Fitting a helical minibinder to an HtaA domain

Much of this site is loop, where aromatic rings and exposed backbone lie beside charged and polar side chains. A binder has to cover the greasy parts without stranding polar groups away from water. The target is an HtaA domain-containing protein from Aurantimicrobium, possibly a single domain of it.

Target sequence: MTGSPTLRWSIKESLLAYIEKIEDGQIDTTNGASFTDNTFEFVADETATQFDQETGEGIIQFRGSAILTGHWGAMRVEMHDPRITLAQGSGDLATRTNSVISAERFEPFATLTVISNAPDLRAHAALTAAGRMLLGQQYSVGQELSDVEVTWS

Starting binder, 63 residues: MPSLSFFRNAAFNGTPKTLEELEKVLREFRRQYRSGRISSPRDKREARRLARQIIARFLRSQQ

This is the structural model for those sequences.
Amino acid sequence: MTGSPTLRWSIKESLLAYIEKIEDGQIDTTNGASFTDNTFEFVADETATQFDQETGEGIIQFRGSAILTGHWGAMRVEMHDPRITLAQGSGDLATRTNSVISAERFEPFATLTVISNAPDLRAHAALTAAGRMLLGQQYSVGQELSDVEVTWS
Amino acid sequence: MPSLSFFRNAAFNGTPKTLEELEKVLREFRRQYRSGRISSPRDKREARRLARQIIARFLRSQQ
């Protein structure tokens, strides 16, 4: 039996570097997420995960939050409970967003293109239109983001 | 009161060339924002939008 999956993702390394340069920049994690070596880690919610490692298809639900802030709150990026959905070598990474109407709202943050499924899942990530509104309008739709890595241990 | 008009001009008429210059502009935005000179919810949202616009332009210029 393979272990529980872990998402490792930096979102966008140049943005992290920028946050670390500004005087009030902060990188925070909550609800079980962590940040080490310039990379966020999110643990799986196995009860909501339905993913076939042999085909590289299905849904991997993660738990936890990453929050980037700076410039007295004018810059704020939030990633909550990322969800990866893959089929036929592509898909998306989505973030939970708050809604006064719906508790289960996910917005696609990035499209994913699978590089490899074994021994771990690796994928290129590109910013979606919804992700642009969340990450920062200084980027274009399709902006290359950090590669996504999912490991089973 | 010149607060939003001043900030619109700052947001549209220049891109700071360095992080130090950006931070000086944003400290003035923050000072005006915190002082209560920009008090209505609508004006507060617009001031924050303008600050984000300057930040975005700066970041694009650094690519």

All structures and binding effects here come from computer models, not measurements. The binder meets the target through helices 2 and 3. Each round mutates the baseline, the best design so far, and is compared with it. Residues belong to the binder unless marked as the target's.

Round 1 makes F29R in helix 2 and A56G in helix 3. F29 grazes target W72, and A56 rests on target Q138. The pair probably impairs binding. The model cannot place this variant reliably, so its contacts are unknown. Arginine puts a charge where a ring was, and glycine tends to loosen helices; either could be responsible.

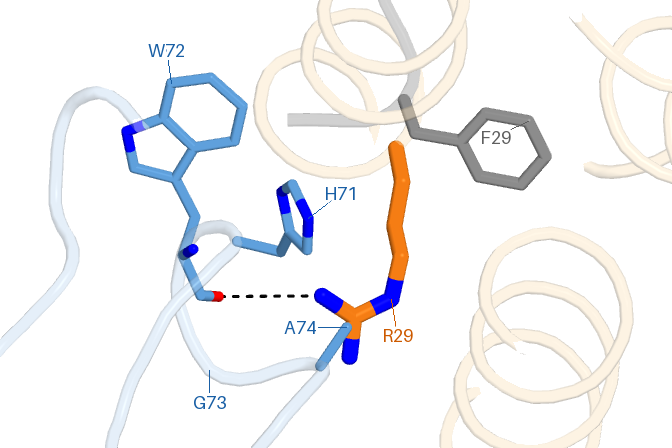
F29R near target H71, W72, G73 and A74, with the old side chain gray, the new one orange and target residues blue. Here and below, any dashes link polar atoms that lie close in one sampled model; the text counts only contacts that most of the models share.

Round 2 combines L19M and I55S. L19, in helix 2, lies against target Y18, K21 and I22, while I55, in helix 3, meets target H71. This is a large predicted loss for binding, with no dependable pose. Serine is small and polar, so it may leave a gap in the nonpolar packing.

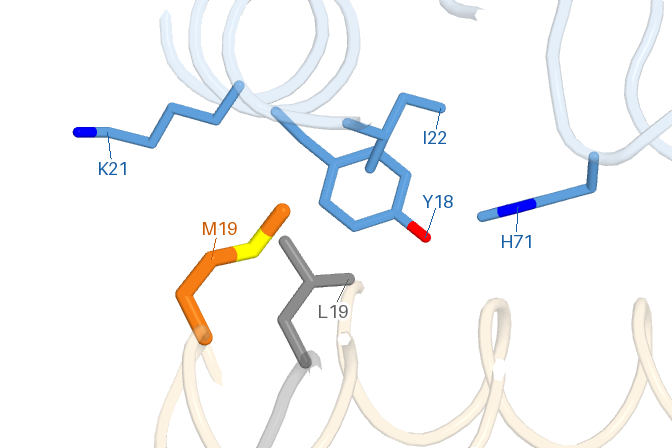
L19M beside target Y18, K21, I22 and H71.

Round 3 pairs L19M with L22V, again replacing the leucine on target Y18, K21 and I22. L22 only brushes target Y18 and H71. As a result of these mutations, predicted affinity falls sharply, and the placement is uncertain. Flexible methionine could be the common problem in rounds 2 and 3, but it is never tested alone.

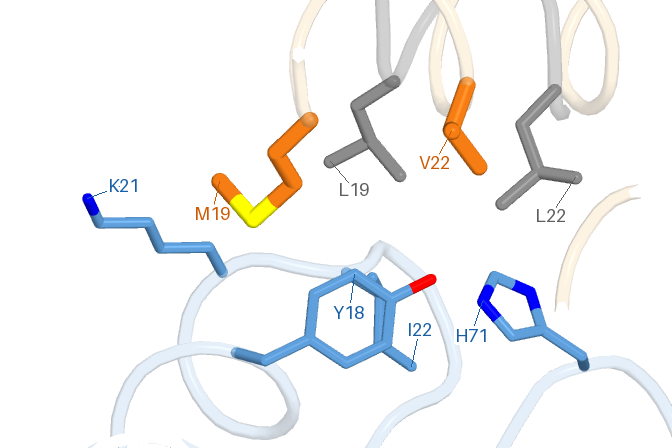
L19M and L22V near target Y18, K21, I22 and H71.

Round 4 introduces I55Y and R60Y in helix 3. I55 contacts target H71; R60 hydrogen-bonds to the backbone of target Q137 and leans on target Q138. Computed affinity shows a steep decline from the baseline. No clear pose emerges. Tyrosine may crowd position 55 or fail to replace the arginine's hydrogen bond.

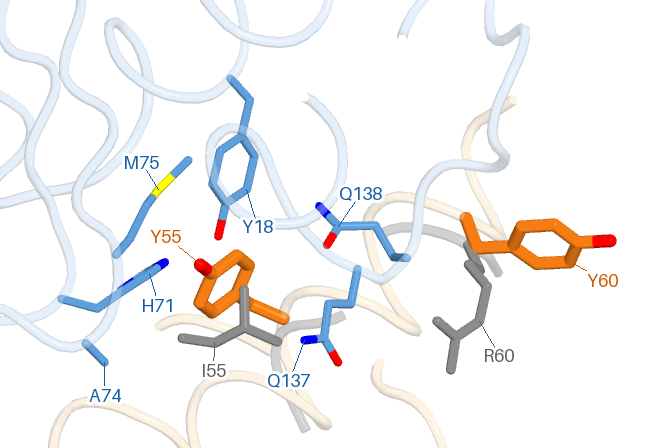
I55Y and R60Y with target Y18, H71, A74, M75, Q137 and Q138.

Round 5 makes L26I and F29L in helix 2, where L26 sits on target H71 and F29 skims target W72. These mutations probably weaken binding, and the docking is unresolved. Both preserve hydrophobicity, which suggests that shape matters too: isoleucine branches close to the backbone, and leucine has no flat ring.

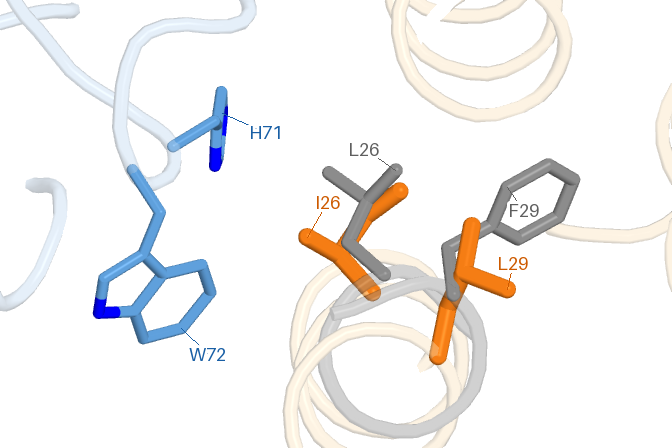
L26I and F29L beside target H71 and W72.

Round 6 brings E23G and L59E. Binder E23, in helix 2, hydrogen-bonds to the backbone of target E23, although the two like charges lie close together. L59, in helix 3, covers target Y18 and Q138. The combination is a major modelled loss for binding, without a trustworthy pose. Glycine gives up the side-chain hydrogen bond, and glutamate may bury a charge against the tyrosine.

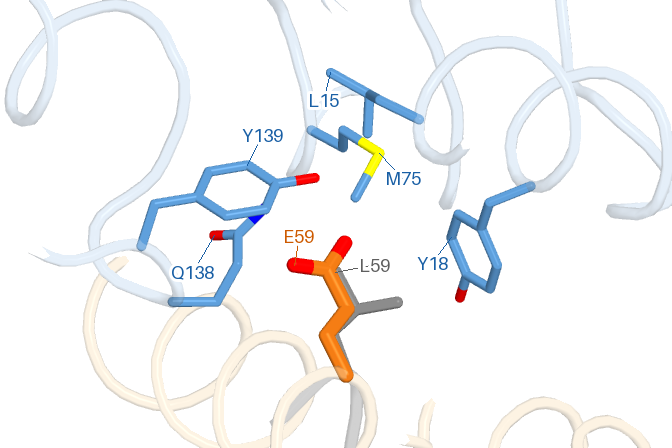
L59E laid onto the earlier pose, near target L15, Y18, M75, Q138 and Y139.

Round 7 makes R60F and Q63K. R60 engages the target's Q137 backbone and Q138, while the terminal Q63 hardly reaches target Q138 and Y139. With these mutations, expected affinity drops heavily, and the binder finds no reliable position. As in round 4, a ring may be a poor substitute for arginine's long, polar arm.

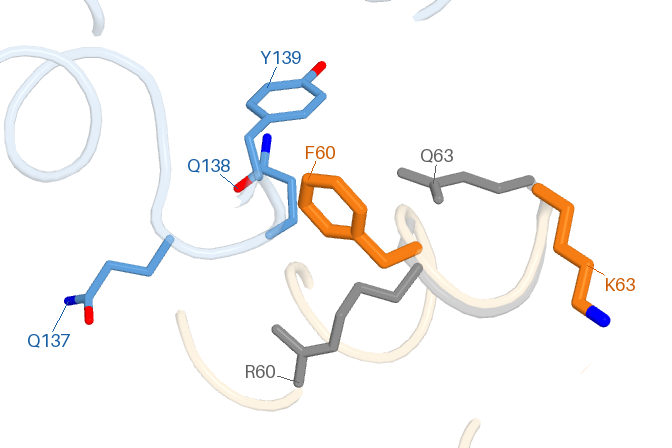
R60F and Q63K laid onto the earlier pose, near target Q137, Q138 and Y139.

Round 8 tests R27H and A56H. R27, in helix 2, forms a salt bridge with target E23, and A56 lies against target Q138. The affinity prediction is far below the baseline, and the pose is doubtful. Shorter and mostly neutral, histidine is unlikely to keep the salt bridge, and it may be too bulky at 56.

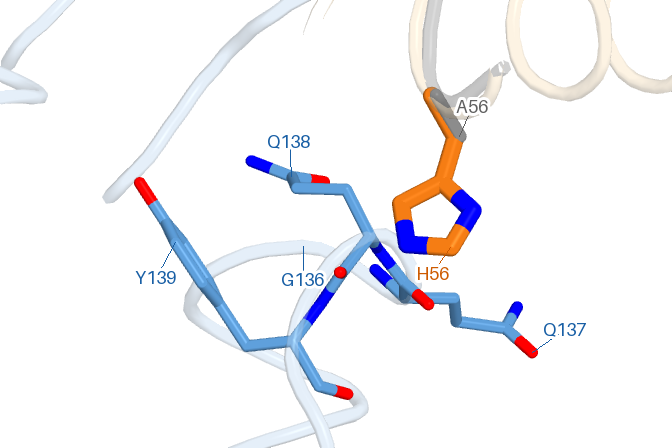
A56H laid onto the earlier pose, near target G136, Q137, Q138 and Y139.

Round 9 makes R48F and A51V in helix 3. R48 lies along target W72 and G73, hydrogen-bonding to the glycine's backbone, and A51 also touches target W72. The pair probably harms binding. The model settles on no firm arrangement. Phenylalanine cannot supply that hydrogen bond, and valine suits a helix less well than alanine.

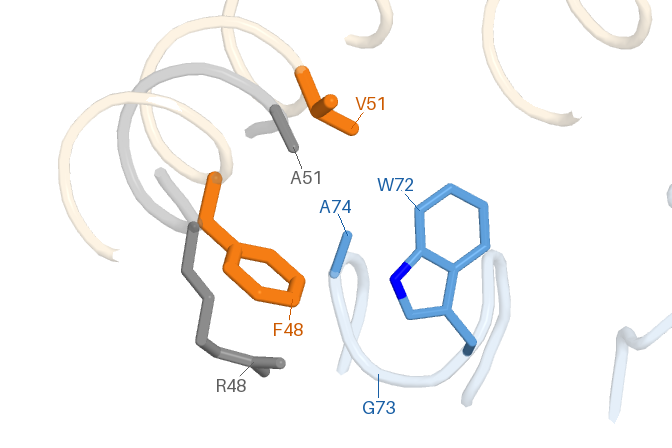
R48F and A51V beside target W72, G73 and A74.

Round 10 combines E23R with R52L. Binder E23 bonds to the backbone of target E23, and R52, in helix 3, rests on target A74. This is a large loss for predicted binding, with no credible pose. Reversing the charge near a target glutamate looks attractive on paper, but arginine may not fit the same backbone contact, and R52L could also contribute.

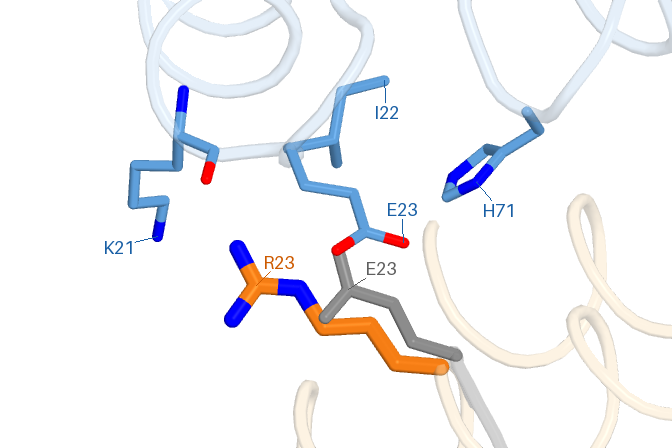
E23R laid onto the earlier pose, near target K21, I22, E23 and H71.

Round 11 makes E23I and L59M, replacing the glutamate bonded to the target's E23 backbone and the leucine on target Y18 and Q138. As a result, modelled affinity decreases greatly. The binder's position is unclear. Methionine is a fairly mild change, so suspicion falls on the lost hydrogen bond, though neither mutation is isolated.

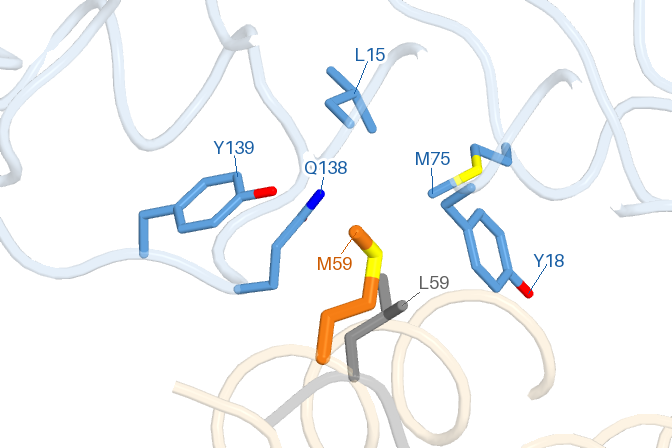
L59M among target L15, Y18, M75, Q138 and Y139.

Round 12 introduces L26F and F29W. L26 contacts target H71, and F29 just reaches target W72. Predicted affinity improves on the baseline, and both mutations are carried forward. F26 spans target H71 and A74, while W29 packs properly against target W72. L22 now settles on target H71, I55 reaches target A74, and binder E23 presses against target E23. R48 loses its hydrogen bond to target G73, and A51 leaves target W72. Broader rings probably fill the space along this loop well enough to outweigh those losses, though the credit belongs to the pair.

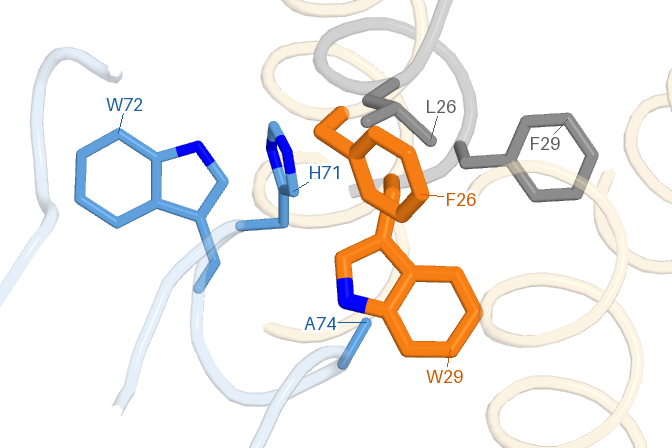
L26F and F29W beside target H71, W72 and A74.

Round 13 makes E23L and R30K in helix 2. Binder E23 both touches and hydrogen-bonds to target E23, and R30 lies on target W72. The pair probably impairs binding severely, and no pose can be trusted. Leucine cannot make the glutamate's hydrogen bond, while lysine lacks the flat guanidinium group that often stacks well on tryptophan.

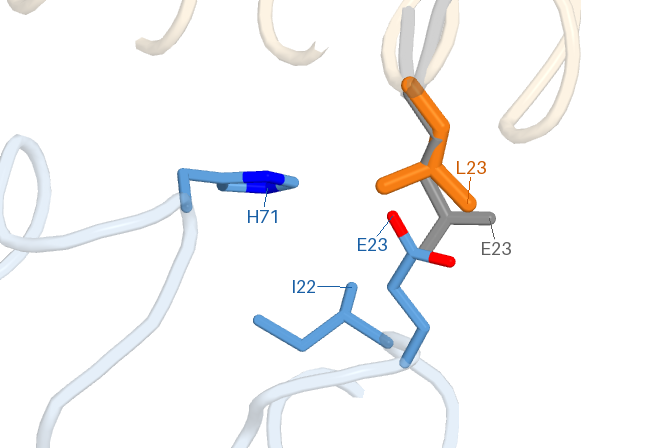
E23L laid onto the earlier pose, near target I22, E23 and H71.

Round 14 pairs Q53R with L59F in helix 3. Q53 has no lasting contact with the target, and L59 covers target Y18 and Q138. This is a predicted gain for binding, and both mutations join the baseline. F59 keeps the leucine's partners and adds target M75. W29 also reaches target A74, while R60 stops packing against target Q138. Since R53 stays clear of the target, the larger nonpolar face of F59 is the likelier explanation, although it is not tested separately.

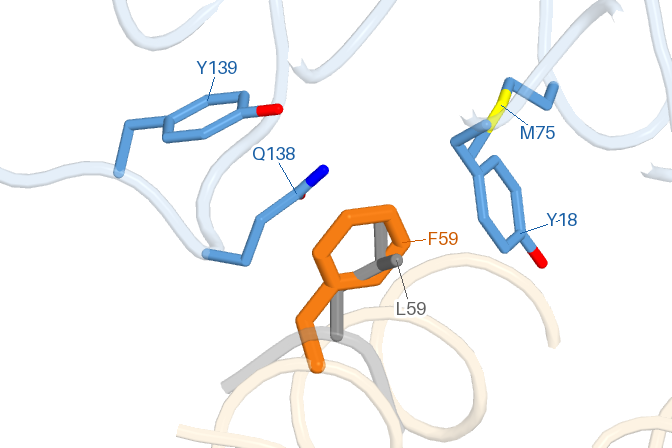
L59F among target Y18, M75, Q138 and Y139.

Round 15 makes L19E and E23L. L19 lies on target Y18, K21 and I22; binder E23 touches target I22 and E23 and bonds to the latter's backbone. With this pair, computed affinity falls a long way. The binder shifts: E19 forms a salt bridge with target K21 but leaves target I22, and L23 moves onto target Y18. R30 replaces R27 as the salt-bridge partner of target E23, while L22 loses target H71 and F26 loses target A74. The new ion pairs apparently cannot repay the lost packing and hydrogen bond.

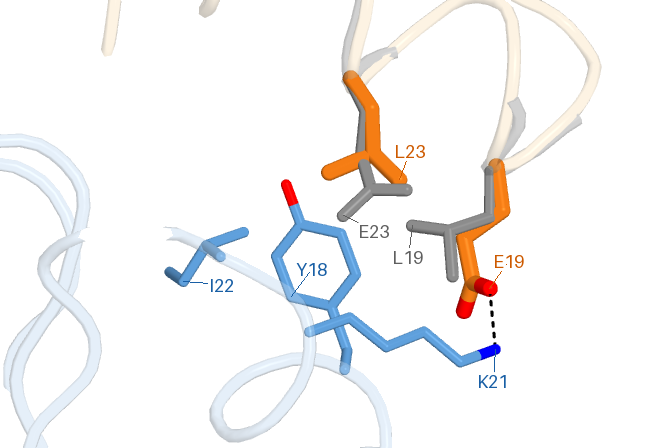
L19E and E23L near target Y18, K21 and I22, with the old binder laid onto the new pose.

Round 16 introduces P2S near the amino terminus and K24R in helix 2. Neither original residue touches the target consistently. Modelled affinity rises above the baseline, so both mutations are kept. The new residues also make no persistent contact, and the interface does not explain the result.

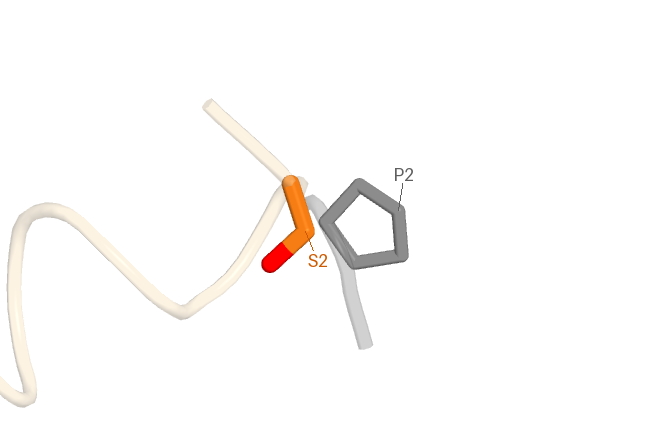
P2S, with no target residue close enough to draw.

Round 17 tests R30K with F58W. R30 rests on target W72, and F58, in helix 3, now only grazes target Y18. These mutations probably reduce binding. Yet K30 stays on target W72, W58 packs against target Y18, and binder E23 gains contact with target I22. The contacts leave the decline unexplained; touching more of the target does not guarantee a better fit.

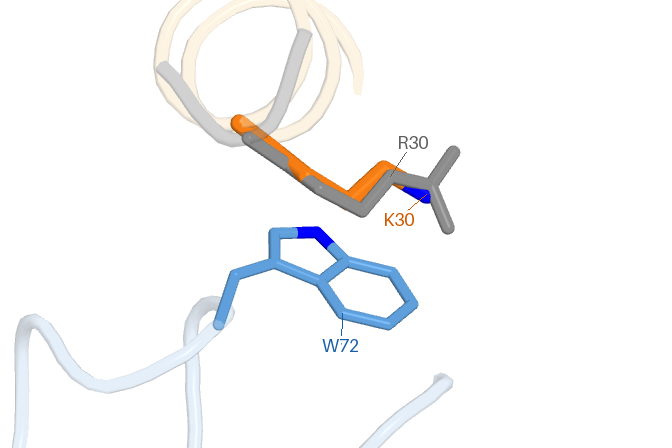
R30K beside target W72.

Round 18 combines G14A, in a loop without steady target contact, and L22H, which replaces a leucine lying on target H71. The pair is a large expected loss for binding. A14 remains uninvolved, while H22 turns to target Y18 and hydrogen-bonds with it. R30 gains a salt bridge to target E23, but L19 loses target I22 and F26 loses target A74. A polar ring at 22 may disrupt the surrounding nonpolar packing.

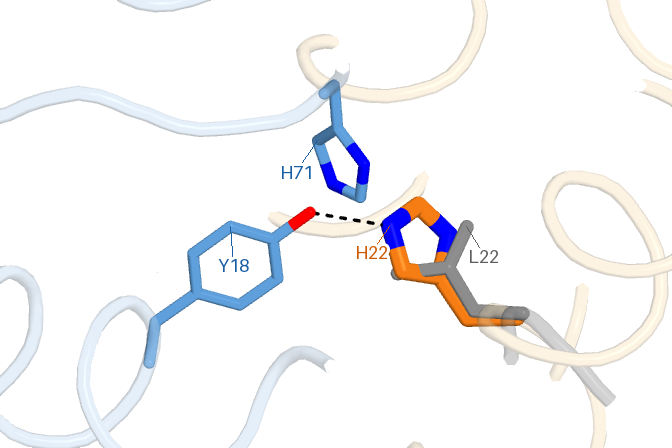
L22H near target Y18 and H71, with the old binder laid onto the new pose.

Round 19 makes R30K and A51L. R30 contacts target W72, and A51 is only just within reach of target A74. As a result of the pair, predicted affinity plunges, and the pose is unreliable. Lysine keeps its contact in round 17, so crowding by leucine may account for the extra damage.

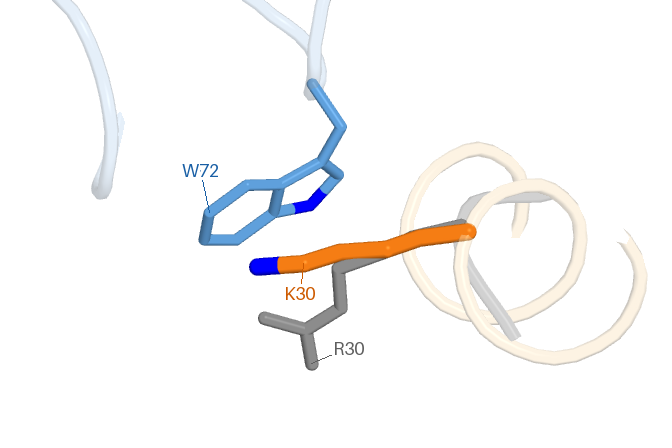
R30K laid onto the earlier pose, beside target W72.

The best design overall comes from round 16 and carries P2S, K24R, L26F, F29W, Q53R and L59F. It is predicted to bind far better than the start, with a confidently modelled interface.

Final binder: MSSLSFFRNAAFNGTPKTLEELERVFREWRRQYRSGRISSPRDKREARRLARRIIARFFRSQQ

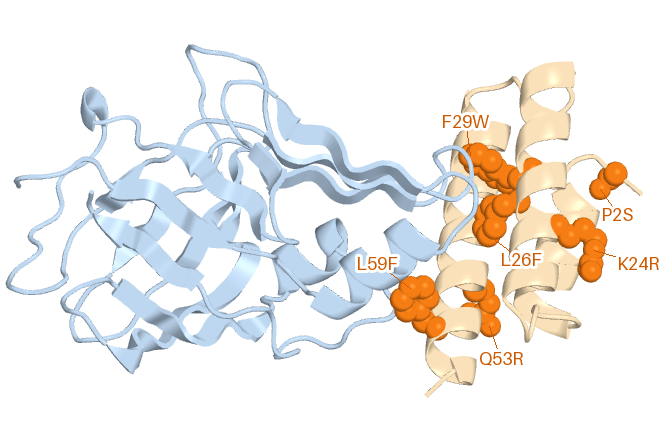
The whole final complex, with the target pale blue, the binder pale orange and side chains that differ from the start as orange spheres.

Because every round changes a pair of residues, the preferences at single positions are inferences. The predictions favor large aromatic side chains at 26 and 29, covering target H71, W72 and A74, and phenylalanine at 59, against target Y18, M75 and Q138. Around these they favor aliphatic packing: L19 on target Y18, K21 and I22, L22 on target H71, and I55 on target H71, A74 and M75. Alanine suits 56, close against target Q137 and Q138.

On the polar side, the predictions favor keeping binder E23 for its backbone hydrogen bond despite the nearby like charge, R27 for its salt bridge to target E23, and R30 against target W72. They argue against charged or polar replacements at 19, 22, 29, 55 and 59, extra bulk at 51 and 56, and rings in place of R48 or R60.